# Fitting a minibinder to a Kangiellaceae monooxygenase

One arginine stands out on the surface we are about to explore, a long, positively charged side chain among aspartates, glutamates and leucines. It belongs to our target, an antibiotic biosynthesis monooxygenase from Kangiellaceae.

Here is the target sequence: MIRVIIERVIQEGKLDDYHALIRQAKNKASNSAGFLTGEIFHVKDNPNHVIVMSCWDSFDTWEVWAESEHRLDLLDAIRPLLESDEKVTVLESSHLKS

And here is our starting design, a helical minibinder of 83 residues: MSLKEKIERVAELIREFNRQFAKDNPKYLEAMKKYFAELEDPKLSPEKKRLVLKFMVRYAKLQAKKQGKSALERAKKIEKELQ

Structure prediction before any mutation:
């Protein structure tokens, strides 16, 4: 099981357009093999800084989605709304108990 | 090499790739037409044009996977040229 953090900075005044595109496209990731959970956040007091957190059963299932035409088409659609490239961080458990 | 010169070089490499490996993919070619139009837009900064090229390279890599190992090696070389 792995977690993926995606950071996106949306251009000033483009957040509503971003939400409309994400609302239309979110089902494709959730229907992908190995998808477990996903949620979209905004940095408190900085809503144009978006954080997407997802969980996948393996790195391989994430990589299939990440390299898919569906994900590329989503990224192409949101690209005009971004300030810069998205930042993707893939996380694995340290196995430390809290 | 300047960022402007790098943009022009990589764009030409993608045109060559498209002629050789993408003739049978109209969806890909239509996306490329949009991207080439953006590269011609004088309002876009060179930094934003480089971002457009990153997306073009990602589409080229996806197309190359459909075409085989030779196409994939070409697309990876283009990606390295952009870096």
């Amino acid at each position: 099981m792995i977690r993926v953090i995606i950071e996106r900075v949306i251009q000033e005044g483009k957040l509503d357009d971003y939400h409309a595109l994400i609302r239309q496209a979110k089902n494709k990731a959730s229907n992908s093999a190995g998808f477990l959970t996903g949620e979209i956040f905004h940095v408190k007091d900085n809503p144009n800084h978006v954080i997407v957190m997802s969980c996948w059963d393996s790195f391989d299932t994430w990589e299939v989605w990440a390299e898919s035409e569906h994900r590329l088409d989503l990224l192409d659609a949101i690209r005009p709304l971004l300030e810069s490239d998205e930042k993707v961080t893939v996380l694995e458990s340290s196995h430390l108990k809290s | 090499m300047s960022l402007k010169e790098k943009i022009e070089r990589v764009a030409e490499l993608i045109r060559e790739f498209n002629r050789q490996f993408a003739k049978d993919n109209p969806k890909y070619l239509e996306a490329m037409k949009k991207y080439f139009a953006e590269l011609e837009d004088p309002k876009l900064s060179p930094e934003k044009k480089r971002l457009v090229l990153k997306f073009m390279v990602r589409y080229a890599k996806l197309q190359a996977k459909k075409q085989g190992k030779s196409a994939l090696e070409r697309a990876k070389k283009i990606e390295k040229e952009l870096q």

Every structure and every verdict on binding here is a prediction from a modelled interface, with nothing measured.

At the outset, the binder's second helix presents Lys27, Lys34, Tyr35 and Glu38 to the target, while its third presents Lys54, Phe55, Arg58, Tyr59, Leu62, Lys65 and Lys66. Our arginine, target Arg79, meets binder Tyr35, Glu38 and Phe55. In each trial, a script makes changes to the best binder so far, which we'll call the parent sequence.

## Trial 1: Phe55→Asn

We begin in the binder's third helix, where Phe55 rests against target Leu75, Asp76 and Arg79. We try Phe55→Asn, and predicted binding to the target drops.

The variant has no reliable placement on the target. A small polar amide probably cannot cover the surface that the ring does. We keep the parent sequence.

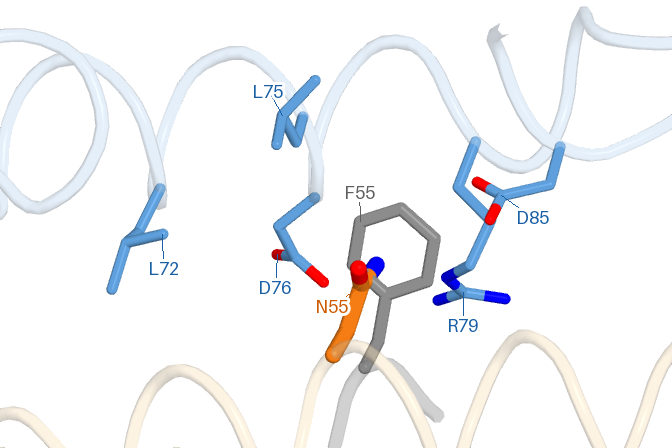
Phe55→Asn, with the old side chain in gray, the new one in orange, and target Leu72, Leu75, Asp76, Arg79 and Asp85 in blue. Throughout, dashed lines are the polar contacts of just the one model drawn; the text follows the consensus of the predictions, so the two can differ.

## Trial 2: Lys34→Tyr

Binder Lys34, in the second helix, forms a salt bridge with target Asp76 but also lies near the like charge of Arg79. Here is the binder carrying Lys34→Tyr, which is predicted to underperform the parent sequence by a wide margin.

No dependable complex emerges. Losing the attraction to Asp76 may cost more than relieving the repulsion gains, or the ring may simply fit poorly. Lysine stays.

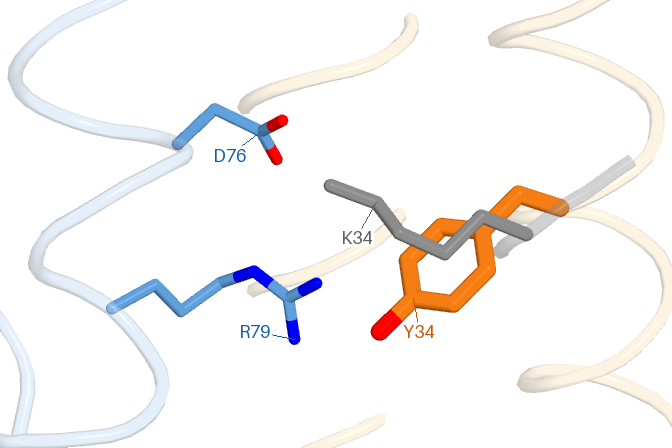
Lys34→Tyr beside target Asp76 and Arg79.

## Trial 3: Leu51→Met

Leu51, in the binder's third helix, only grazes Asp85 on a target loop. Leu51→Met is expected to leave the binder holding the target about as tightly as before.

Methionine does settle against Asp85, but a nonpolar chain probably gains little from an aspartate alone. The change is not carried forward.

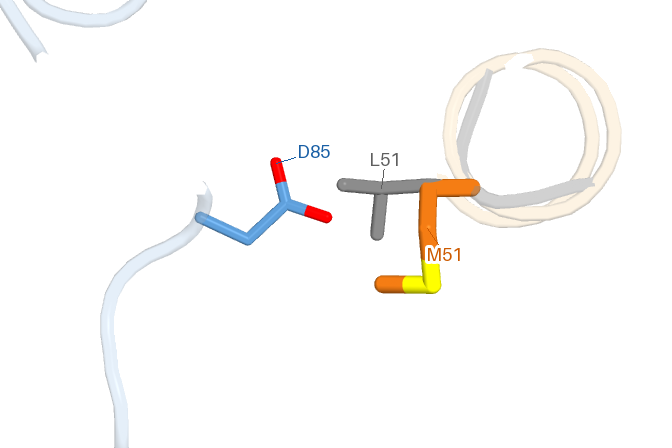
Leu51→Met near target Asp85, with the old binder laid onto the new pose.

## Trial 4: Leu51→Gln and Phe55→Asp

Now both positions turn polar: binder Leu51, at the edge of target Asp85, and Phe55, lying over target Leu75, Asp76 and Arg79. Carrying Leu51→Gln and Phe55→Asp, the binder forms a modelled interaction far weaker than that of the parent sequence.

Its position is too uncertain for us to read contacts. Replacing a ring with a negative charge beside Asp76 is a plausible cause, though the glutamine may contribute. Neither change survives.

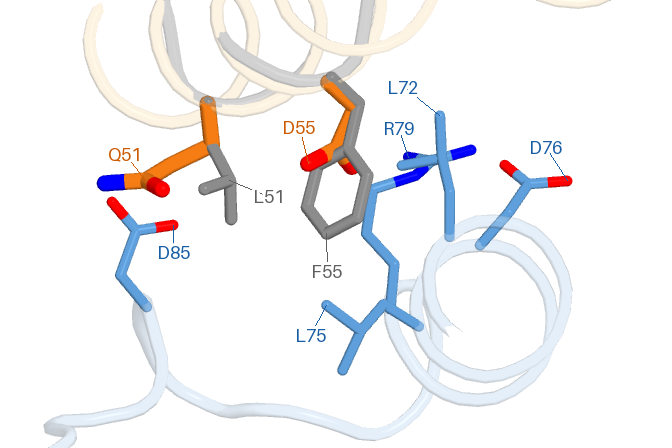
Leu51→Gln and Phe55→Asp laid onto the earlier design's pose, with target Leu72, Leu75, Asp76, Arg79 and Asp85.

## Trial 5: Lys48→Gln and Lys54→Leu

In the third helix, binder Lys48 brushes target Gln11, and binder Lys54 makes a salt bridge with target Asp85. With Lys48→Gln and Lys54→Leu, the computed association is favored over that of the parent sequence.

Gln48 has no lasting partner, Leu54 lies against Asp85, and the unchanged binder Leu51 now reaches target Arg79. Closer packing may outweigh an exposed salt bridge, which must compete with water, but we can't divide the credit. Both changes enter the parent sequence.

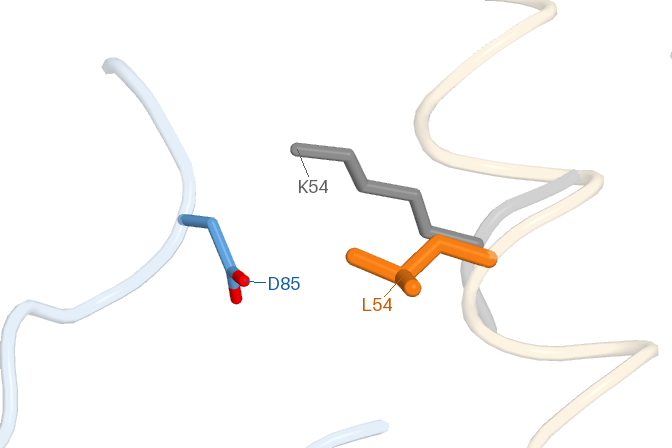
Lys54→Leu beside target Asp85.

## Trial 6: Gln48→Glu and Phe55→Leu

Binder Gln48 has no regular contact with the target, while Phe55 now spans target Leu72, Leu75, Asp76 and Arg79. Swap in Gln48→Glu and Phe55→Leu, and we end up with a much weaker predicted binder.

There is no trustworthy pose to inspect. Leucine is hydrophobic but lacks the ring's broad face, and glutamate adds negative charge near an acidic site, so either could be responsible. We discard both.

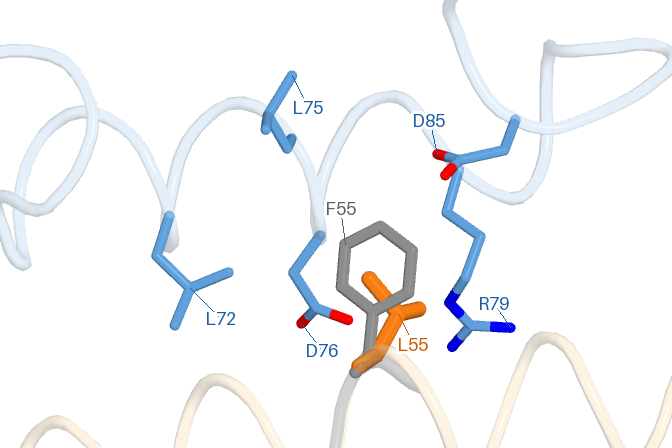
Phe55→Leu laid onto the earlier design's pose, among target Leu72, Leu75, Asp76, Arg79 and Asp85.

## Trial 7: Leu54→Ile and Arg58→Phe

Binder Leu54 touches target Asp85. One helical turn along, Arg58 pairs with that same aspartate and leans on target Leu72. We try Leu54→Ile with Arg58→Phe, and binding falls sharply, according to the model.

The binder finds no convincing position. Phenylalanine cannot make arginine's salt bridge, and isoleucine, branched close to the backbone, suits a helix less well than leucine. Both effects may matter, and the parent sequence stands.

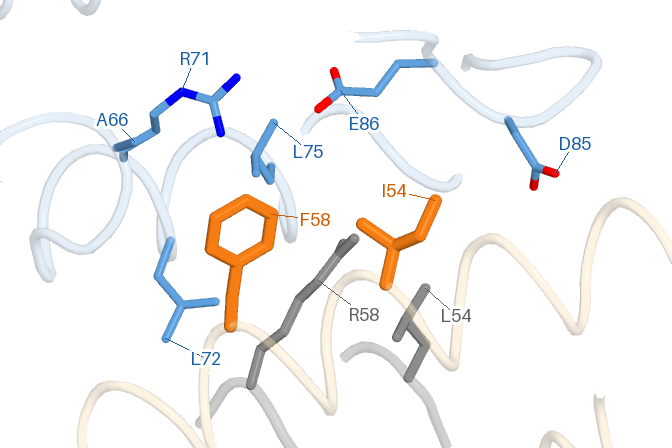
Leu54→Ile and Arg58→Phe, with target residues including Arg71, Leu72, Leu75 and Asp85.

## Trial 8: Leu51→Met

In the current parent sequence, binder Leu51 nestles against both Arg79 and Asp85 of the target. Here, Leu51→Met is predicted to leave the binder gripping less tightly.

Methionine keeps Asp85 but loses Arg79. A change that was neutral in trial 3 now has a cost, perhaps because leucine has since acquired a snug fit that another shape disturbs. We keep leucine.

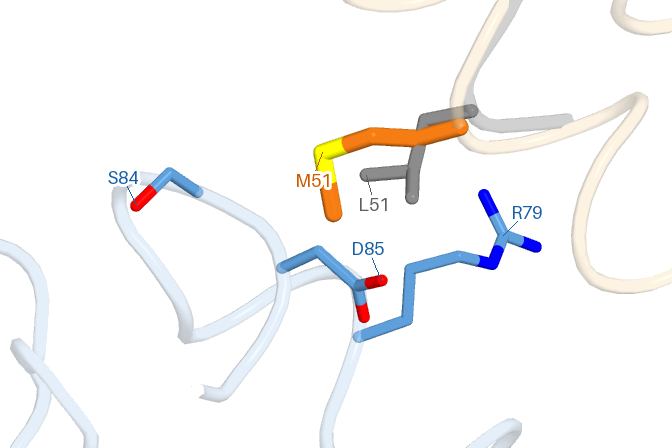
Leu51→Met beside target Arg79, Ser84 and Asp85.

## Trial 9: Arg50→Lys

Next door in the third helix, binder Arg50 makes no sustained contact with the target. Carrying Arg50→Lys, the binder forms an interaction computed to be stronger than that of the parent sequence.

Lysine retains the positive charge and has no steady partner on the target either, so the contacts don't explain this gain. Lys50 joins the parent sequence.

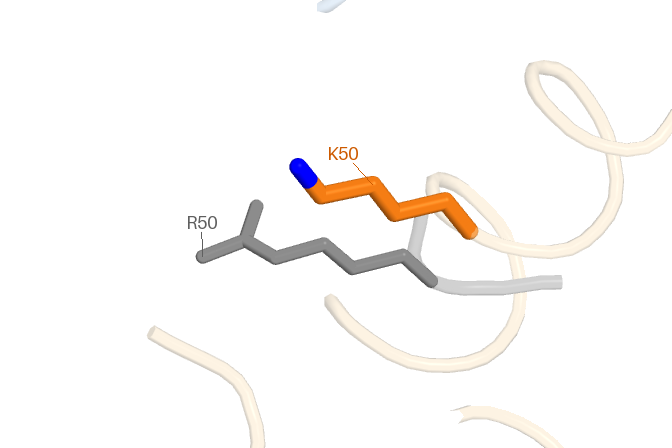
Arg50→Lys, with no target residue close enough to be drawn.

## Trial 10: Leu51→Met and Leu62→Ile

Binder Leu51 sits against target Arg79 and Asp85, while Leu62, farther along the same helix, touches target Glu69 and Leu72. With Leu51→Met and Leu62→Ile, the predicted association is strongly disfavored relative to the parent sequence.

Met51 touches target Arg79, Ser84 and Asp85, but Ile62 retains only Glu69. Binder Tyr59 also loses its hydrogen bond to the backbone of target Leu72 and its packing against Asp76, suggesting that the helix sits differently. Neither change is kept.

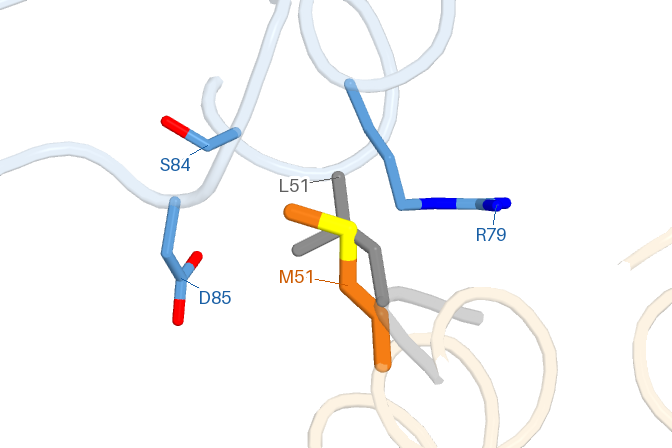
Leu51→Met with target Arg79, Ser84 and Asp85.

## Trial 11: Phe55→Asn

We return to binder Phe55, whose ring covers target Leu72, Leu75, Asp76 and Arg79. Swap in Phe55→Asn, and the design ends up a far weaker binder in the prediction.

As in trial 1, the complex cannot be placed with confidence. The two leucines and the hydrocarbon stretch of Arg79 probably need a broad nonpolar partner. Phenylalanine remains.

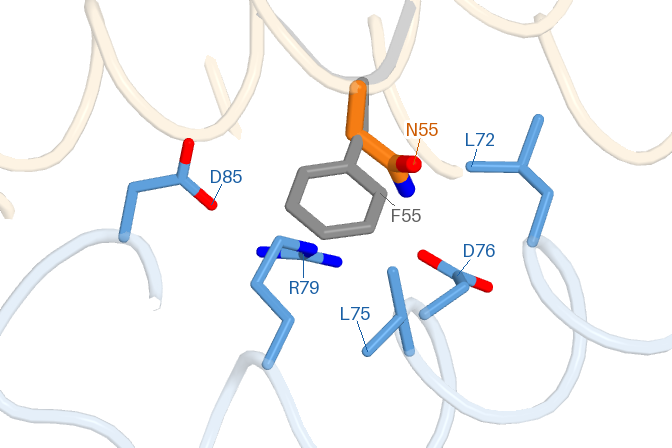
Phe55→Asn laid onto the earlier design's pose, with target Leu72, Leu75, Asp76, Arg79 and Asp85.

## Trial 12: Leu51→Met

Binder Leu51, with Lys50 now beside it, still contacts target Arg79 and Asp85. We try Leu51→Met alone, and modelled binding drops steeply.

Methionine reaches target Arg79, Ser84 and Asp85, yet binder Tyr35 stops packing against target Asp76, and binder Tyr59 loses its hydrogen bond to the target's Leu72 backbone. The longer chain seems to gain local contact at the expense of the wider fit. So trial 10's loss need not have come from Ile62. We stay with leucine.

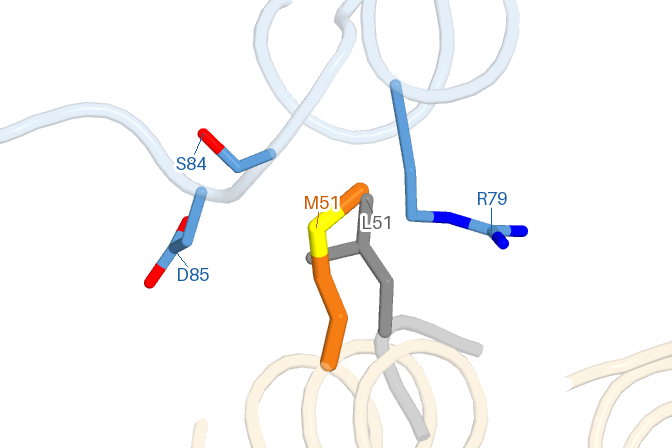
Leu51→Met next to target Arg79, Ser84 and Asp85.

## Trial 13: Phe55→Asn and Glu81→Ala

Binder Phe55 lies across target Leu72, Leu75, Asp76 and Arg79, whereas Glu81, in the binder's fourth helix, has no consistent target partner. Here is the binder carrying Phe55→Asn and Glu81→Ala, which falls far short of the parent sequence in predicted binding.

Its docking is uncertain. Asparagine alone was enough for a large loss in trial 11, so we learn little about the alanine, except that it offers no rescue. Both are dropped.

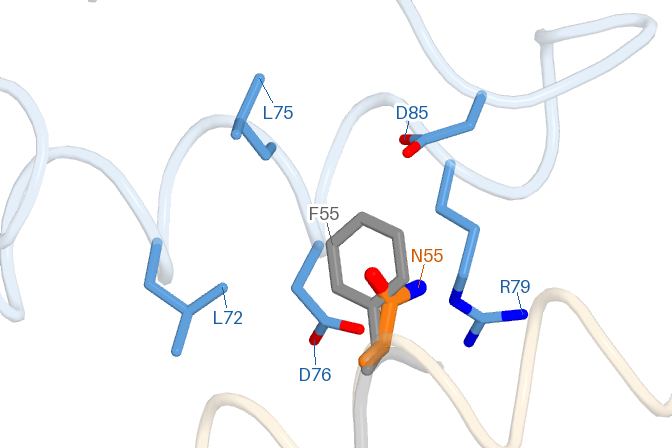
Phe55→Asn laid onto the earlier design's pose, near target Leu72, Leu75, Asp76, Arg79 and Asp85.

## Trial 14: Lys27→Gly and Arg58→Lys

Binder Lys27, in the second helix, pairs with target Glu69, while binder Arg58 touches target Leu72 and bridges to Asp85. Lys27→Gly with Arg58→Lys is expected to leave the binder attached much less tightly.

No clear binding geometry appears. Glycine removes a charge and tends to loosen helices, while lysine keeps arginine's charge without its flat, hydrogen-bonding tip. Either might hurt, and we take neither forward.

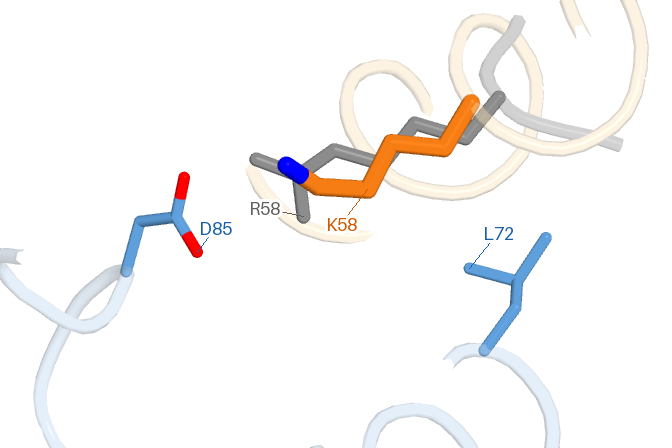
Arg58→Lys beside target Leu72 and Asp85.

## Trial 15: Leu51→Arg

Binder Leu51 touches oppositely charged target residues, Arg79 and Asp85. Carrying Leu51→Arg, the binder forms a predicted interaction much weaker than that of the parent sequence.

Arg51 makes a salt bridge with Asp85 but gives up Arg79. Meanwhile, binder Leu54 loses its packing against Asp85, binder Arg58 loses its bridge there, and binder Tyr35 no longer rests on target Asp76. Arg58 now hydrogen-bonds to the backbone of target Ala66, close to the like charge of target Arg71.

The newcomer apparently displaces Asp85's existing partners, and a new bridge from binder Lys66 to target Glu69 doesn't compensate. Leucine stays.

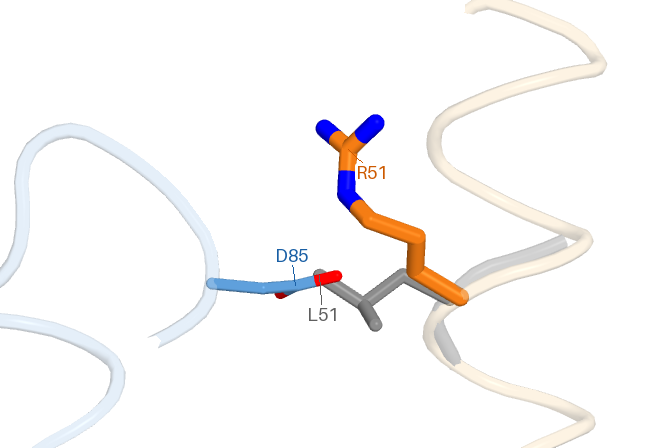
Leu51→Arg near target Asp85, with the old binder laid onto the new pose.

## Trial 16: Arg58→Val and Leu62→Ala

Binder Arg58 and Leu62 both lean on target Leu72. The arginine also pairs with target Asp85, and the leucine touches target Glu69. With Arg58→Val and Leu62→Ala, the computed association is heavily disfavored relative to the parent sequence.

We get no reliable view of the new contacts. Shortening both side chains probably uncovers Leu72, and valine cannot supply the salt bridge. The parent sequence is unchanged.

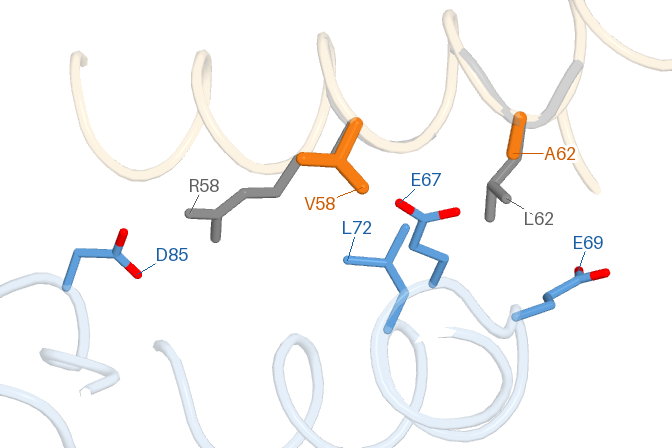
Arg58→Val and Leu62→Ala laid onto the earlier design's pose, with target Glu67, Glu69, Leu72 and Asp85.

## Trial 17: Ala31→Lys and Phe36→Leu

Back in the binder's second helix, neither Ala31 nor Phe36 holds a steady contact with the target. Swap in Ala31→Lys and Phe36→Leu, and we end up with a stronger predicted binder.

Lys31 forms a salt bridge with target Asp76, while Leu36 stays unengaged. Binder Gln48 gains a hydrogen bond to the backbone of target Leu82, and binder Lys66 pairs with target Glu69, although binder Leu62 lets go of target Leu72. The added positive charge is a likely contributor, but it is never tested alone. Both changes enter the parent sequence.

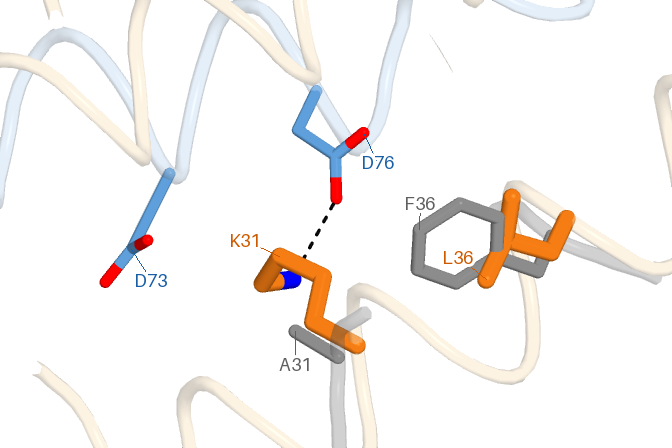
Ala31→Lys and Phe36→Leu, with target Asp73 and Asp76.

## Trial 18: Glu47→Lys and Phe55→Asp

In the third helix, binder Glu47 just skims target Glu83, and Phe55 still covers target Leu72, Leu75, Asp76 and Arg79. We try Glu47→Lys with Phe55→Asp, and predicted binding plunges.

Lys47 hydrogen-bonds to the backbone of Glu83, and Asp55 bridges to Arg79 but sits near the negative Asp76. Binder Arg58 and Leu62 pick up packing against target Leu75 and Leu72, respectively. However, the bridges from binder Lys27 to target Asp73 and binder Lys31 to target Asp76 vanish, as does binder Gln48's hydrogen bond. Pairing with the arginine seems a poor substitute for the ring. We keep neither change.

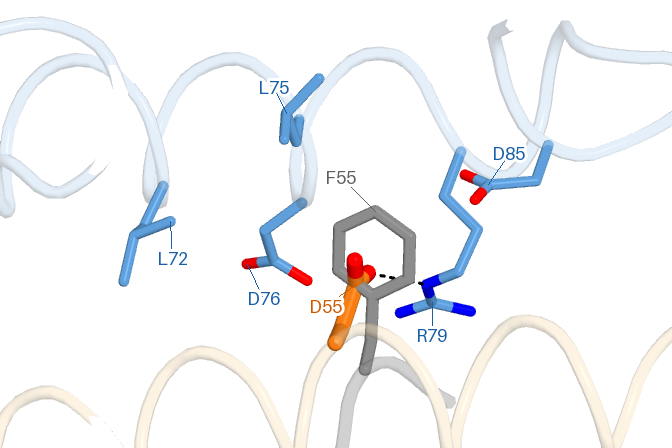
Phe55→Asp among target Leu72, Leu75, Asp76, Arg79 and Asp85.

## Trial 19: Glu12→Lys and Leu51→Gln

Glu12, in the binder's first helix, has no stable target contact, while Leu51 now fits against target Arg79, Ser84 and Asp85. Here is the binder carrying Glu12→Lys and Leu51→Gln, which greatly underperforms the parent sequence in modelled binding.

Lys12 finds no partner on the target, and Gln51 touches only Asp85, forming a hydrogen bond. Binder Leu54 and Arg58 lose their hold on that aspartate, and binder Gln48 loses its bond to target Leu82. This echoes trial 15, suggesting that a polar residue at 51 competes for Asp85, though Lys12 may play a part. Both changes are set aside.

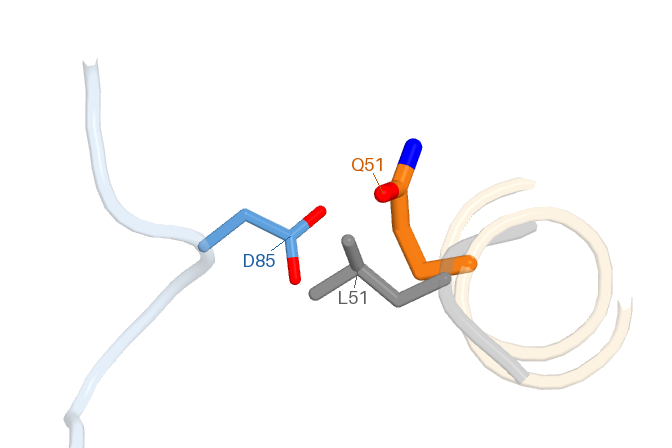
Leu51→Gln near target Asp85, with the old binder laid onto the new pose.

## What this target wants from a binder

The best design overall comes from trial 17 and is predicted to bind far better than the start, with a confidently modelled interface. It carries Ala31→Lys, Phe36→Leu, Lys48→Gln, Arg50→Lys and Lys54→Leu.

Here is its sequence: MSLKEKIERVAELIREFNRQFAKDNPKYLEKMKKYLAELEDPKLSPEQKKLVLLFMVRYAKLQAKKQGKSALERAKKIEKELQ

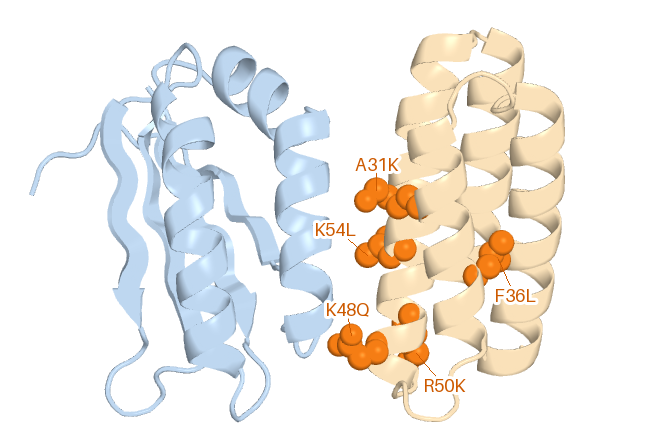
The whole final complex, with the target in pale blue, the binder in pale orange, and side chains that differ from the start as orange spheres.

At the center, the predictions favor aromatic packing. Binder Phe55 covers target Leu72, Leu75, Asp76 and Arg79, and every variant that replaces it fares worse. Binder Tyr35 and Tyr59 add packing and hydrogen bonds along the same target helix, though neither is varied here.

Toward the target's loop, the predictions favor leucines at binder positions 51 and 54, leaving Arg58 to pair with target Asp85 and Gln48 to reach the backbone of target Leu82. Around the center, they favor complementary charges: binder lysines at 27, 31, 65 and 66 face target Glu67, Glu69, Asp73 and Asp76, while binder Glu38 answers target Arg79. They also prefer lysine to arginine at binder position 50, for reasons the contacts don't reveal.

They argue against small or acidic residues at binder position 55, tyrosine at 34, and longer or polar residues at 51 once leucine is seated there. Replacing binder Lys27, Arg58 or Leu62 also looks risky, although that evidence comes only from paired changes. Above all, the predictions favor adding a salt bridge or hydrogen bond only where it leaves the packing around target Arg79 and the existing partners of target Asp85 in place.